# Fitting a nanobody to a UPF0235 protein

A helical phenylalanine near the end of the chain marks this site on UPF0235 protein B6U94_03665, from Thermoprotei. Neighbouring leucines form a hydrophobic patch beside a strand whose backbone is available for pairing. All structures and outcomes here are computed, and none has been confirmed by experiment.

Target sequence: MYKYPIEETRGGVILRISVRTEHVEEKLALEGDSFVFYTPEPPIKGRANAALIRFLHRLFGISTSKIDIIHGVRSKNKIVILRGVSPELITSKIKALFEG

Starting nanobody: QVQLQESGGGLVQAGGSLRLSCAASGRTSGIEATAWFRQTPGKEREFVAAINYEFNLYLYADSVKGRLTISRGNAKNTVSLQMNVLKPDDTAVYYCAARLYINRKNYHYWGQGTQVTVSS

Structure prediction before any mutation:
Amino acid sequence: MYKYPIEETRGGVILRISVRTEHVEEKLALEGDSFVFYTPEPPIKGRANAALIRFLHRLFGISTSKIDIIHGVRSKNKIVILRGVSPELITSKIKALFEG
Amino acid sequence: QVQLQESGGGLVQAGGSLRLSCAASGRTSGIEATAWFRQTPGKEREFVAAINYEFNLYLYADSVKGRLTISRGNAKNTVSLQMNVLKPDDTAVYYCAARLYINRKNYHYWGQGTQVTVSS
Repeated sequence: MYKYPIEETRGGVILRISVRTEHVEEKLALEGDSFVFYTPEPPIKGRANAALIRFLHRLFGISTSKIDIIHGVRSKNKIVILRGVSPELITSKIKALFEG
Repeated sequence: QVQLQESGGGLVQAGGSLRLSCAASGRTSGIEATAWFRQTPGKEREFVAAINYEFNLYLYADSVKGRLTISRGNAKNTVSLQMNVLKPDDTAVYYCAARLYINRKNYHYWGQGTQVTVSS
């Protein structure tokens, strides 16, 4: 089974996400050892960060109040925490979208 | 019903590029995900890449990371696989497959395949 780049913590799950701004579309790709988030948003005024949080909320069904960028707010390479969820919730969601 | 047709395969030298296309026809509005698989004779079919359209989520096999890119094609109901820096190990028949929202089986619809041959 493919191992997702997901870390468990006491408070939830950590994702390492590289962000690519000014892309033609919004998407999330699991590219081997990291998540890459693509967004049309420019790299200004936290617009890409907001787009990422909304995307993760929609994808995993986690309240935006439980999704925080804890490192790399001003960097392409971000560490995001999803609070109050298990790694199994995250991996099972991804698996269901491609495997049923 | 959904019908899938792959195109764009062929013979290419190592290090070269190809672009595969998958055209879907029939009841295409129900497609939840489109994927590429590949198979060499005598081996099991290998997952390559997929798009889930509901969440715009893309998944790649580790073996193709950075070299093969799945995308929506320019024509409606098409999906492309851009293949760069090709290696002899990429030689295979490439299949397009579709999964429907209402038919919860994994990839139920498949194309006939297109051959990709990478010479050293």

Numbering is sequential along each chain rather than by an antibody scheme. Every mutation is made in the binder and judged against the parent, the best design so far. The first parent pairs its CDR2 loop with the target's strand and lays side chains against the target's Leu97 and Phe98.

## Design 1

The binder's Asn52 hydrogen-bonds to the target's Leu97 backbone. Its Phe55 lies against target Arg58, Leu59, Lys93 and Leu97, and its Leu59 against target Leu30 and Phe98. Does changing asparagine 52 to phenylalanine, phenylalanine 55 to isoleucine and leucine 59 to methionine improve predicted binding?

No, the prediction is far worse, and no reliable complex emerges. Phenylalanine cannot make asparagine's side-chain hydrogen bond, but any of the three mutations could be responsible.

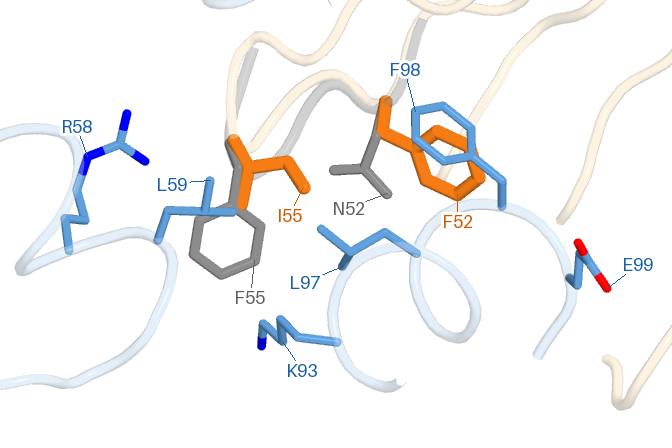
Phenylalanine 55 to isoleucine and asparagine 52 to phenylalanine, overlaid near target Arg58, Leu59, Leu97 and Phe98, with old side chains gray, new ones orange and the target blue. The close-ups each come from a single predicted structure, whose polar contacts are dashed; some don't hold up in repeat predictions, and the text doesn't count them.

## Design 2

The binder's Ile51 grazes target Phe98, while Asn56 and Tyr58 pair with the target's backbone at Leu28 and Leu30. Could you say whether changing isoleucine 51 to tryptophan, asparagine 56 to threonine and tyrosine 58 to proline is likely to hurt?

Yes, it likely hurts badly, leaving the binder's placement uncertain. Proline has no backbone NH and plausibly disrupts strand pairing, though it is not tested alone.

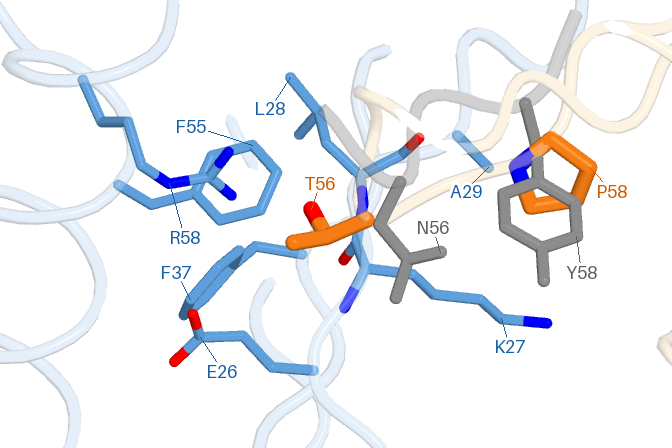
Tyrosine 58 to proline and asparagine 56 to threonine, overlaid beside target Glu26, Lys27, Leu28 and Ala29.

## Design 3

The binder's Phe55 and Leu59 rest on the hydrophobic patch, and Asn106 has no consistent partner. With phenylalanine 55 to tyrosine, leucine 59 to tyrosine and asparagine 106 to leucine, is the predicted binder stronger or weaker?

Much weaker, with no trustworthy binding mode. Bulk and hydroxyl groups may fit the patch poorly, but the effects cannot be separated.

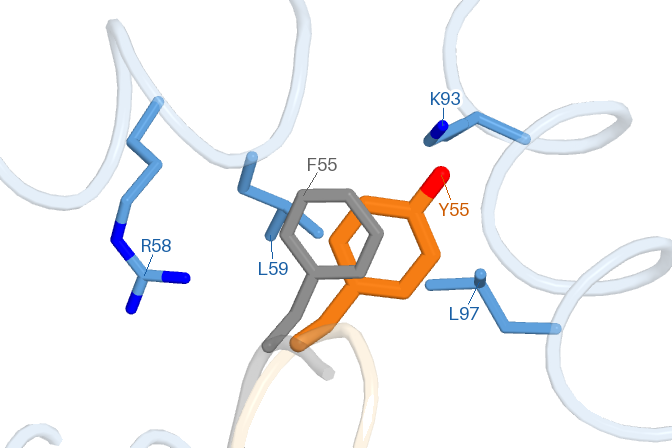
Phenylalanine 55 to tyrosine, overlaid near target Arg58, Leu59, Lys93 and Leu97.

## Design 4

The binder's Ala33, in CDR1, only brushes target Leu97. Does alanine 33 to valine improve predicted binding?

Yes. Valine lightly touches both Leu97 and Phe98 of the target, so its extra methyl groups probably fill space at the patch's edge. This design becomes the parent.

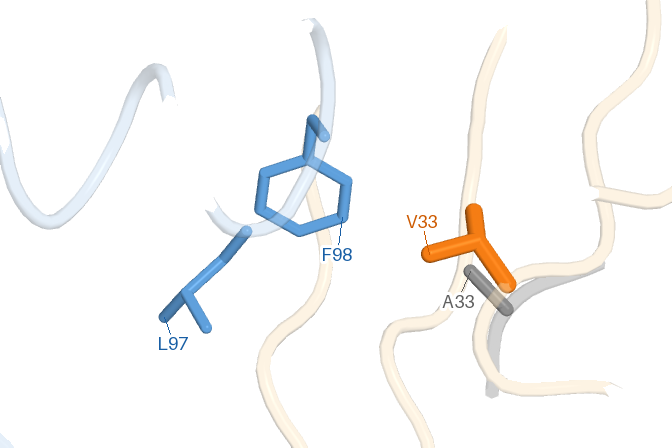
Alanine 33 to valine beside target Leu97 and Phe98.

## Design 5

The binder's Leu59 now contacts target Tyr2, Leu30 and Phe98. Is leucine 59 to phenylalanine likely to hurt the interaction?

Yes, the predicted loss is large. The ring keeps target Leu30 and Phe98 but loses Tyr2, and the binder's Arg99 stops packing against Phe98. New contacts from the binder's Leu57 and Lys65 do not compensate. This space seems to suit leucine's shape better than a rigid ring.

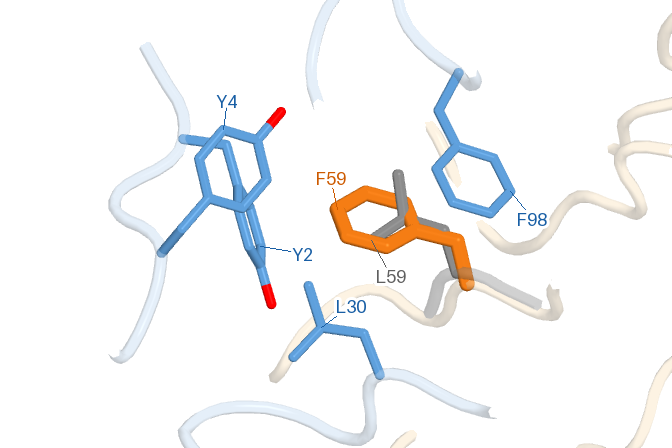
Leucine 59 to phenylalanine among target Tyr2, Tyr4, Leu30 and Phe98.

## Design 6

The binder's Asn52 bonds to target Leu97, its Phe55 covers target Arg58, Leu59 and Leu97, and its Tyr58 follows the target's strand. Do asparagine 52 to valine, phenylalanine 55 to threonine and tyrosine 58 to alanine give a stronger or weaker predicted binder?

A far weaker one, which docks differently. Val52 meets target Ile14 and Ile79, Thr55 meets target Glu7, and Ala58 skims target Ile79. Removing two rings and a hydrogen-bonding side chain probably leaves too little to hold the original site.

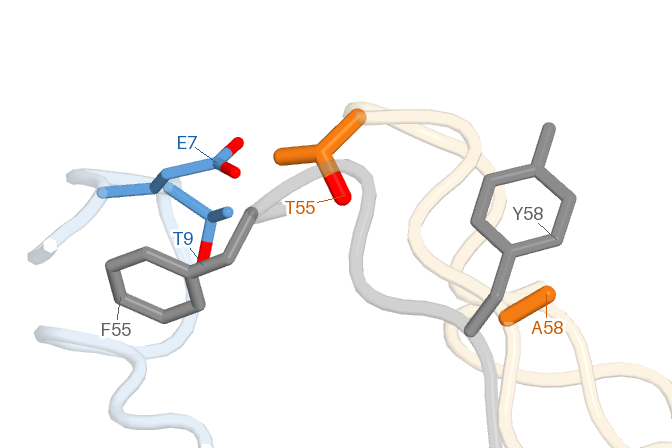
Phenylalanine 55 to threonine and tyrosine 58 to alanine, overlaid near target Glu7 and Thr9.

## Design 7

The binder's Tyr107, in CDR3, hydrogen-bonds to the backbone of target Phe98. Does tyrosine 107 to valine improve predicted binding?

Yes, although the contacts do not explain why. Valine has no lasting target contact, and packing disappears between binder Lys65 and target Glu31, and between binder Arg99 and target Phe98. The tyrosine's bond appears dispensable. Val107 joins Val33 in the parent.

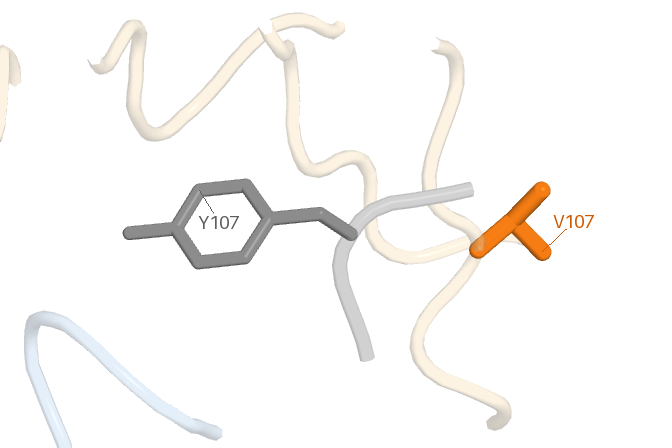
Tyrosine 107 to valine, overlaid, with no target residue close enough to draw.

## Design 8

The binder's Ala50 sits against target Phe98, Ile51 grazes it, and Phe55 covers target Arg58, Leu59 and Leu97. Would you expect alanine 50 to proline, isoleucine 51 to leucine and phenylalanine 55 to tyrosine to hurt?

Yes, severely: the prediction finds no dependable arrangement. Proline may distort the strand leading into CDR2. Tyr55 also appears in design 3, but never on its own.

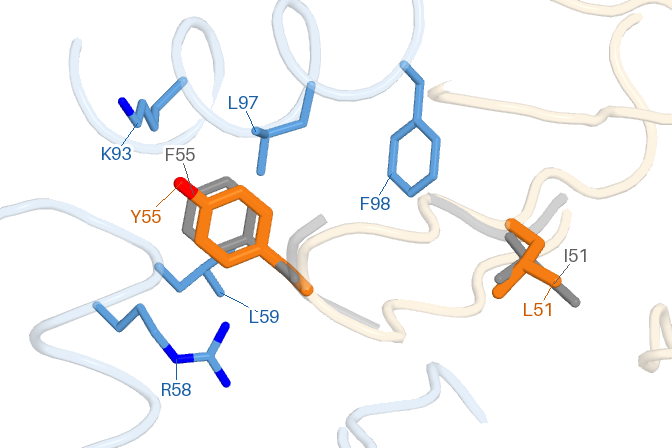
Phenylalanine 55 to tyrosine and isoleucine 51 to leucine near target Arg58, Leu59, Leu97 and Phe98.

## Design 9

The binder's Asn106 lightly touches target Glu99 and Gly100. Does asparagine 106 to arginine make a stronger predicted binder or a weaker one?

A weaker one. Despite the nearby glutamate, arginine finds no steady partner, and the binder's Arg99 loses its packing against target Glu99. A second long, positive side chain may disturb this part of CDR3.

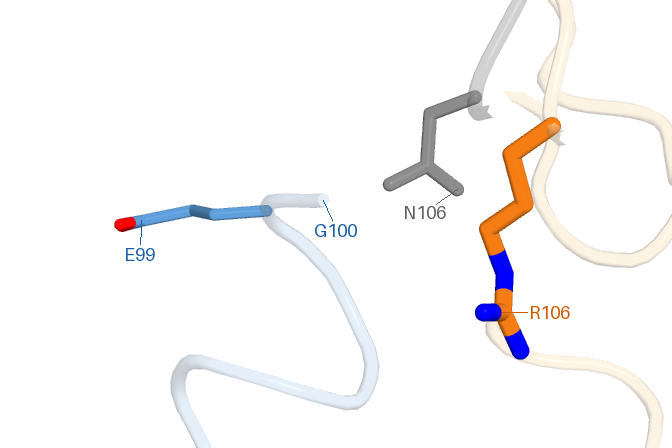
Asparagine 106 to arginine near target Glu99 and Gly100.

## Design 10

The binder's Val33 contacts target Phe98, its Phe55 covers target Arg58, Leu59 and Leu97, and its Leu57 meets target Leu28, Leu59 and Phe98. Does changing valine 33 to isoleucine, phenylalanine 55 to leucine and leucine 57 to valine improve predicted binding?

No, it is far worse. Ile33 keeps its contact, but Leu55 retains only target Leu59, and Val57 shifts to target Phe55, Leu97 and Phe98. The binder's Arg99 trades backbone bonds to target Leu97 and Phe98 for one to Glu99. The smaller CDR2 side chains probably underfill the patch.

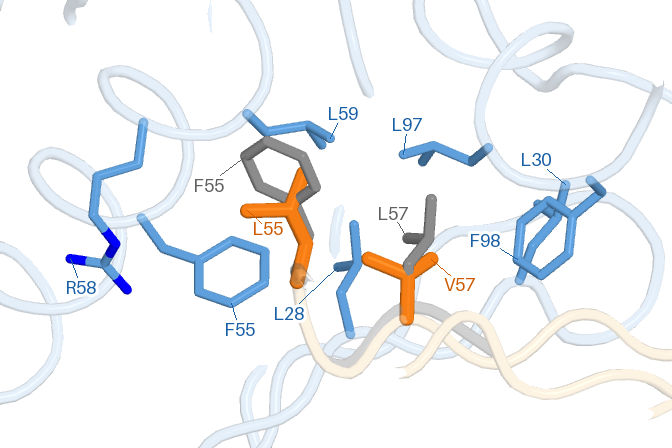
Leucine 57 to valine and phenylalanine 55 to leucine near target Leu28, Phe55, Leu59, Leu97 and Phe98.

## Design 11

The binder's Leu57 contacts target Leu28, Leu59 and Phe98, whereas Leu100 and Tyr101 have no regular partners. Are leucine 57 to phenylalanine, leucine 100 to threonine and tyrosine 101 to phenylalanine likely to hurt?

No, the prediction says they should help. Phe57 keeps leucine's contacts and adds target Leu30, Ile94 and Leu97, while the binder's Tyr60 gains a backbone hydrogen bond to target Tyr2. Thr100 and Phe101 still make no steady contact. Better filling of the pocket between strand and helices is plausible, though these mutations are not separated. All three pass into the parent.

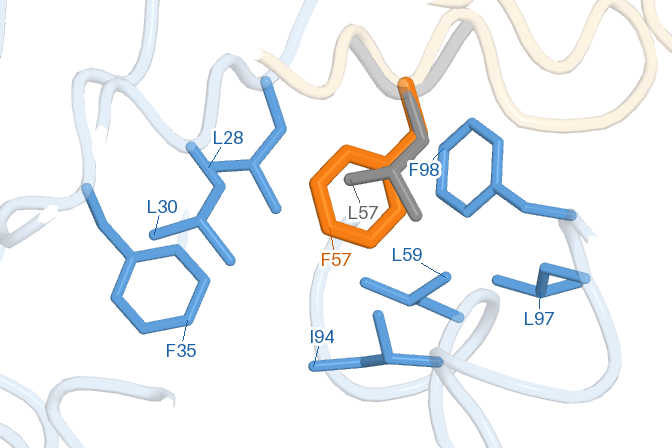
Leucine 57 to phenylalanine among target Leu28, Leu30, Leu59, Ile94, Leu97 and Phe98.

## Design 12

The binder's Ile51 still just grazes target Phe98. With isoleucine 51 to phenylalanine, is predicted binding stronger or weaker?

Weaker. The ring touches Phe98 just as faintly, so contacts offer no explanation. It may instead disturb the nanobody's own packing.

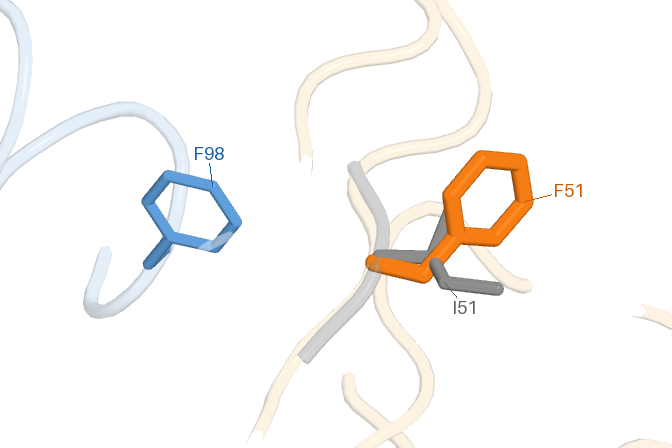
Isoleucine 51 to phenylalanine near target Phe98.

## Design 13

The binder's Ile51 brushes target Phe98, Asn52 bonds to target Leu97, and Leu59 meets target Tyr2, Leu30 and Phe98. Does changing isoleucine 51 to valine, asparagine 52 to arginine and leucine 59 to threonine improve predicted binding?

No, it falls sharply, and no convincing complex forms. A long charged residue and a small polar one may both suit this oily surface poorly, though neither is isolated.

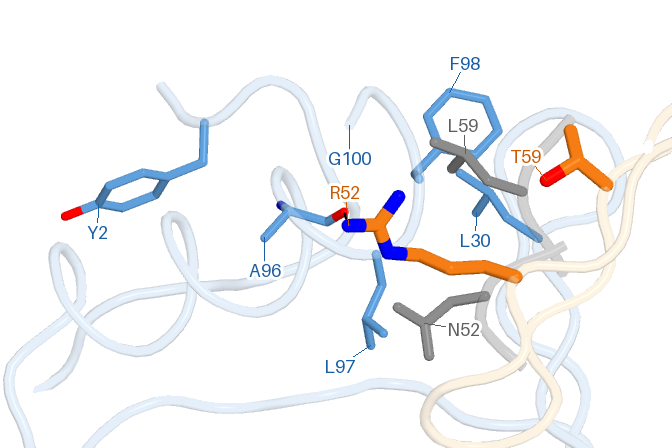
Asparagine 52 to arginine and leucine 59 to threonine, overlaid near target Tyr2, Leu30, Leu97 and Phe98.

## Design 14

The binder's Phe57 touches target Leu28, Leu30, Leu59, Ile94, Leu97 and Phe98. Could you say whether phenylalanine 57 to isoleucine is likely to hurt?

Yes, it likely does. Isoleucine reaches only target Leu59 and Phe98, suggesting that this pocket rewards size as well as hydrophobicity.

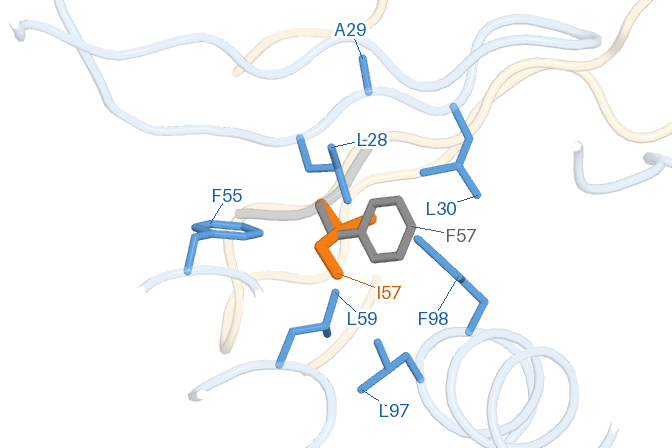
Phenylalanine 57 to isoleucine near target Leu28, Leu30, Leu59, Leu97 and Phe98.

## Design 15

The parent's Phe57 occupies that same nonpolar pocket. Does phenylalanine 57 to arginine give a stronger or weaker predicted binder?

A much weaker one, with no reliable placement. Arginine is large, but burying its charge among hydrocarbon side chains is probably too costly.

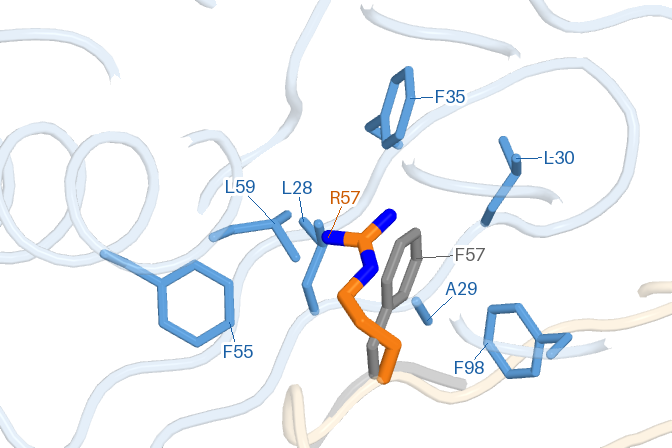
Phenylalanine 57 to arginine, overlaid near target Leu28, Leu30, Leu59 and Phe98.

## Design 16

The binder's Phe55 lies against target Arg58, Leu59 and Leu97. Does phenylalanine 55 to leucine improve predicted binding?

No, it makes it worse. Leucine keeps both target leucines but loses Arg58, even as the binder's Lys65 regains target Glu31. The ring's broad face probably covers the arginine better.

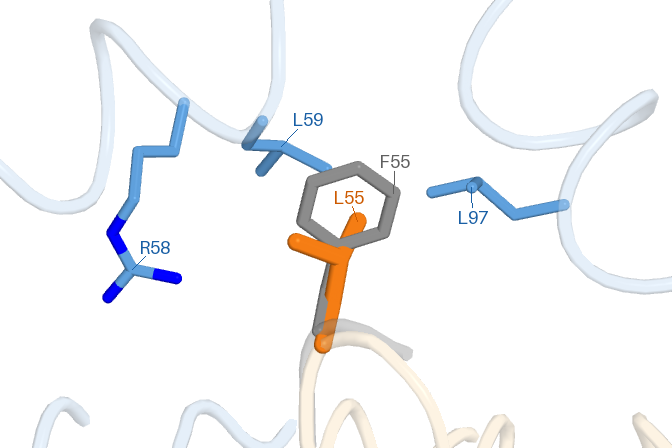
Phenylalanine 55 to leucine near target Arg58, Leu59 and Leu97.

## What the target wants

Design 11 is the best overall. It carries Val33, Phe57, Thr100, Phe101 and Val107, has a confidently modelled interface, and is predicted to bind far better than the starting nanobody.

Final sequence: QVQLQESGGGLVQAGGSLRLSCAASGRTSGIEVTAWFRQTPGKEREFVAAINYEFNFYLYADSVKGRLTISRGNAKNTVSLQMNVLKPDDTAVYYCAARTFINRKNVHYWGQGTQVTVSS

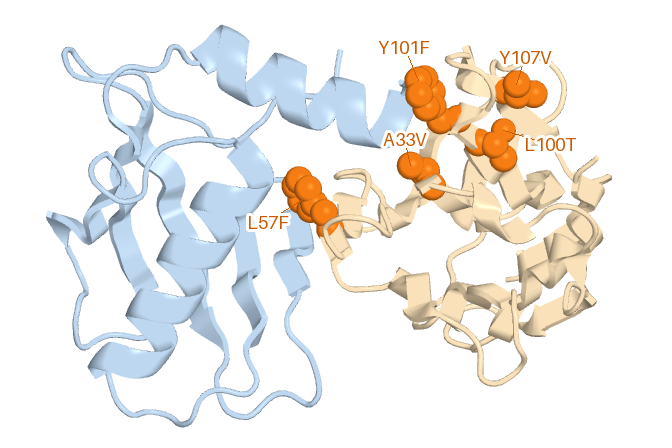
The final complex, with the target pale blue, the binder pale orange and side chains that differ from the start as orange spheres.

The predictions favor a CDR2 that pairs with the target's strand and fills the hydrophobic patch beside it. In the binder, that means a large nonpolar ring at 57, phenylalanine at 55 against target Arg58, leucine at 59, and valine at 33 alongside Ala50 against target Phe98.

Polar contacts surround this core. The binder's Asn56, Tyr58 and Tyr60 pair with the backbone of target Leu28 and Leu30, Asn52 and Arg99 bond to the helix backbone at target Leu97 and Phe98, and Lys65 forms a salt bridge with target Asp33. None of these binder residues is mutated alone, so their individual importance is less certain.

The predictions disfavor charge or a smaller side chain at binder position 57, leucine at 55, phenylalanine at 51 or 59, and arginine at 106. Proline in the CDR2 strands also looks risky, though it appears only alongside other mutations.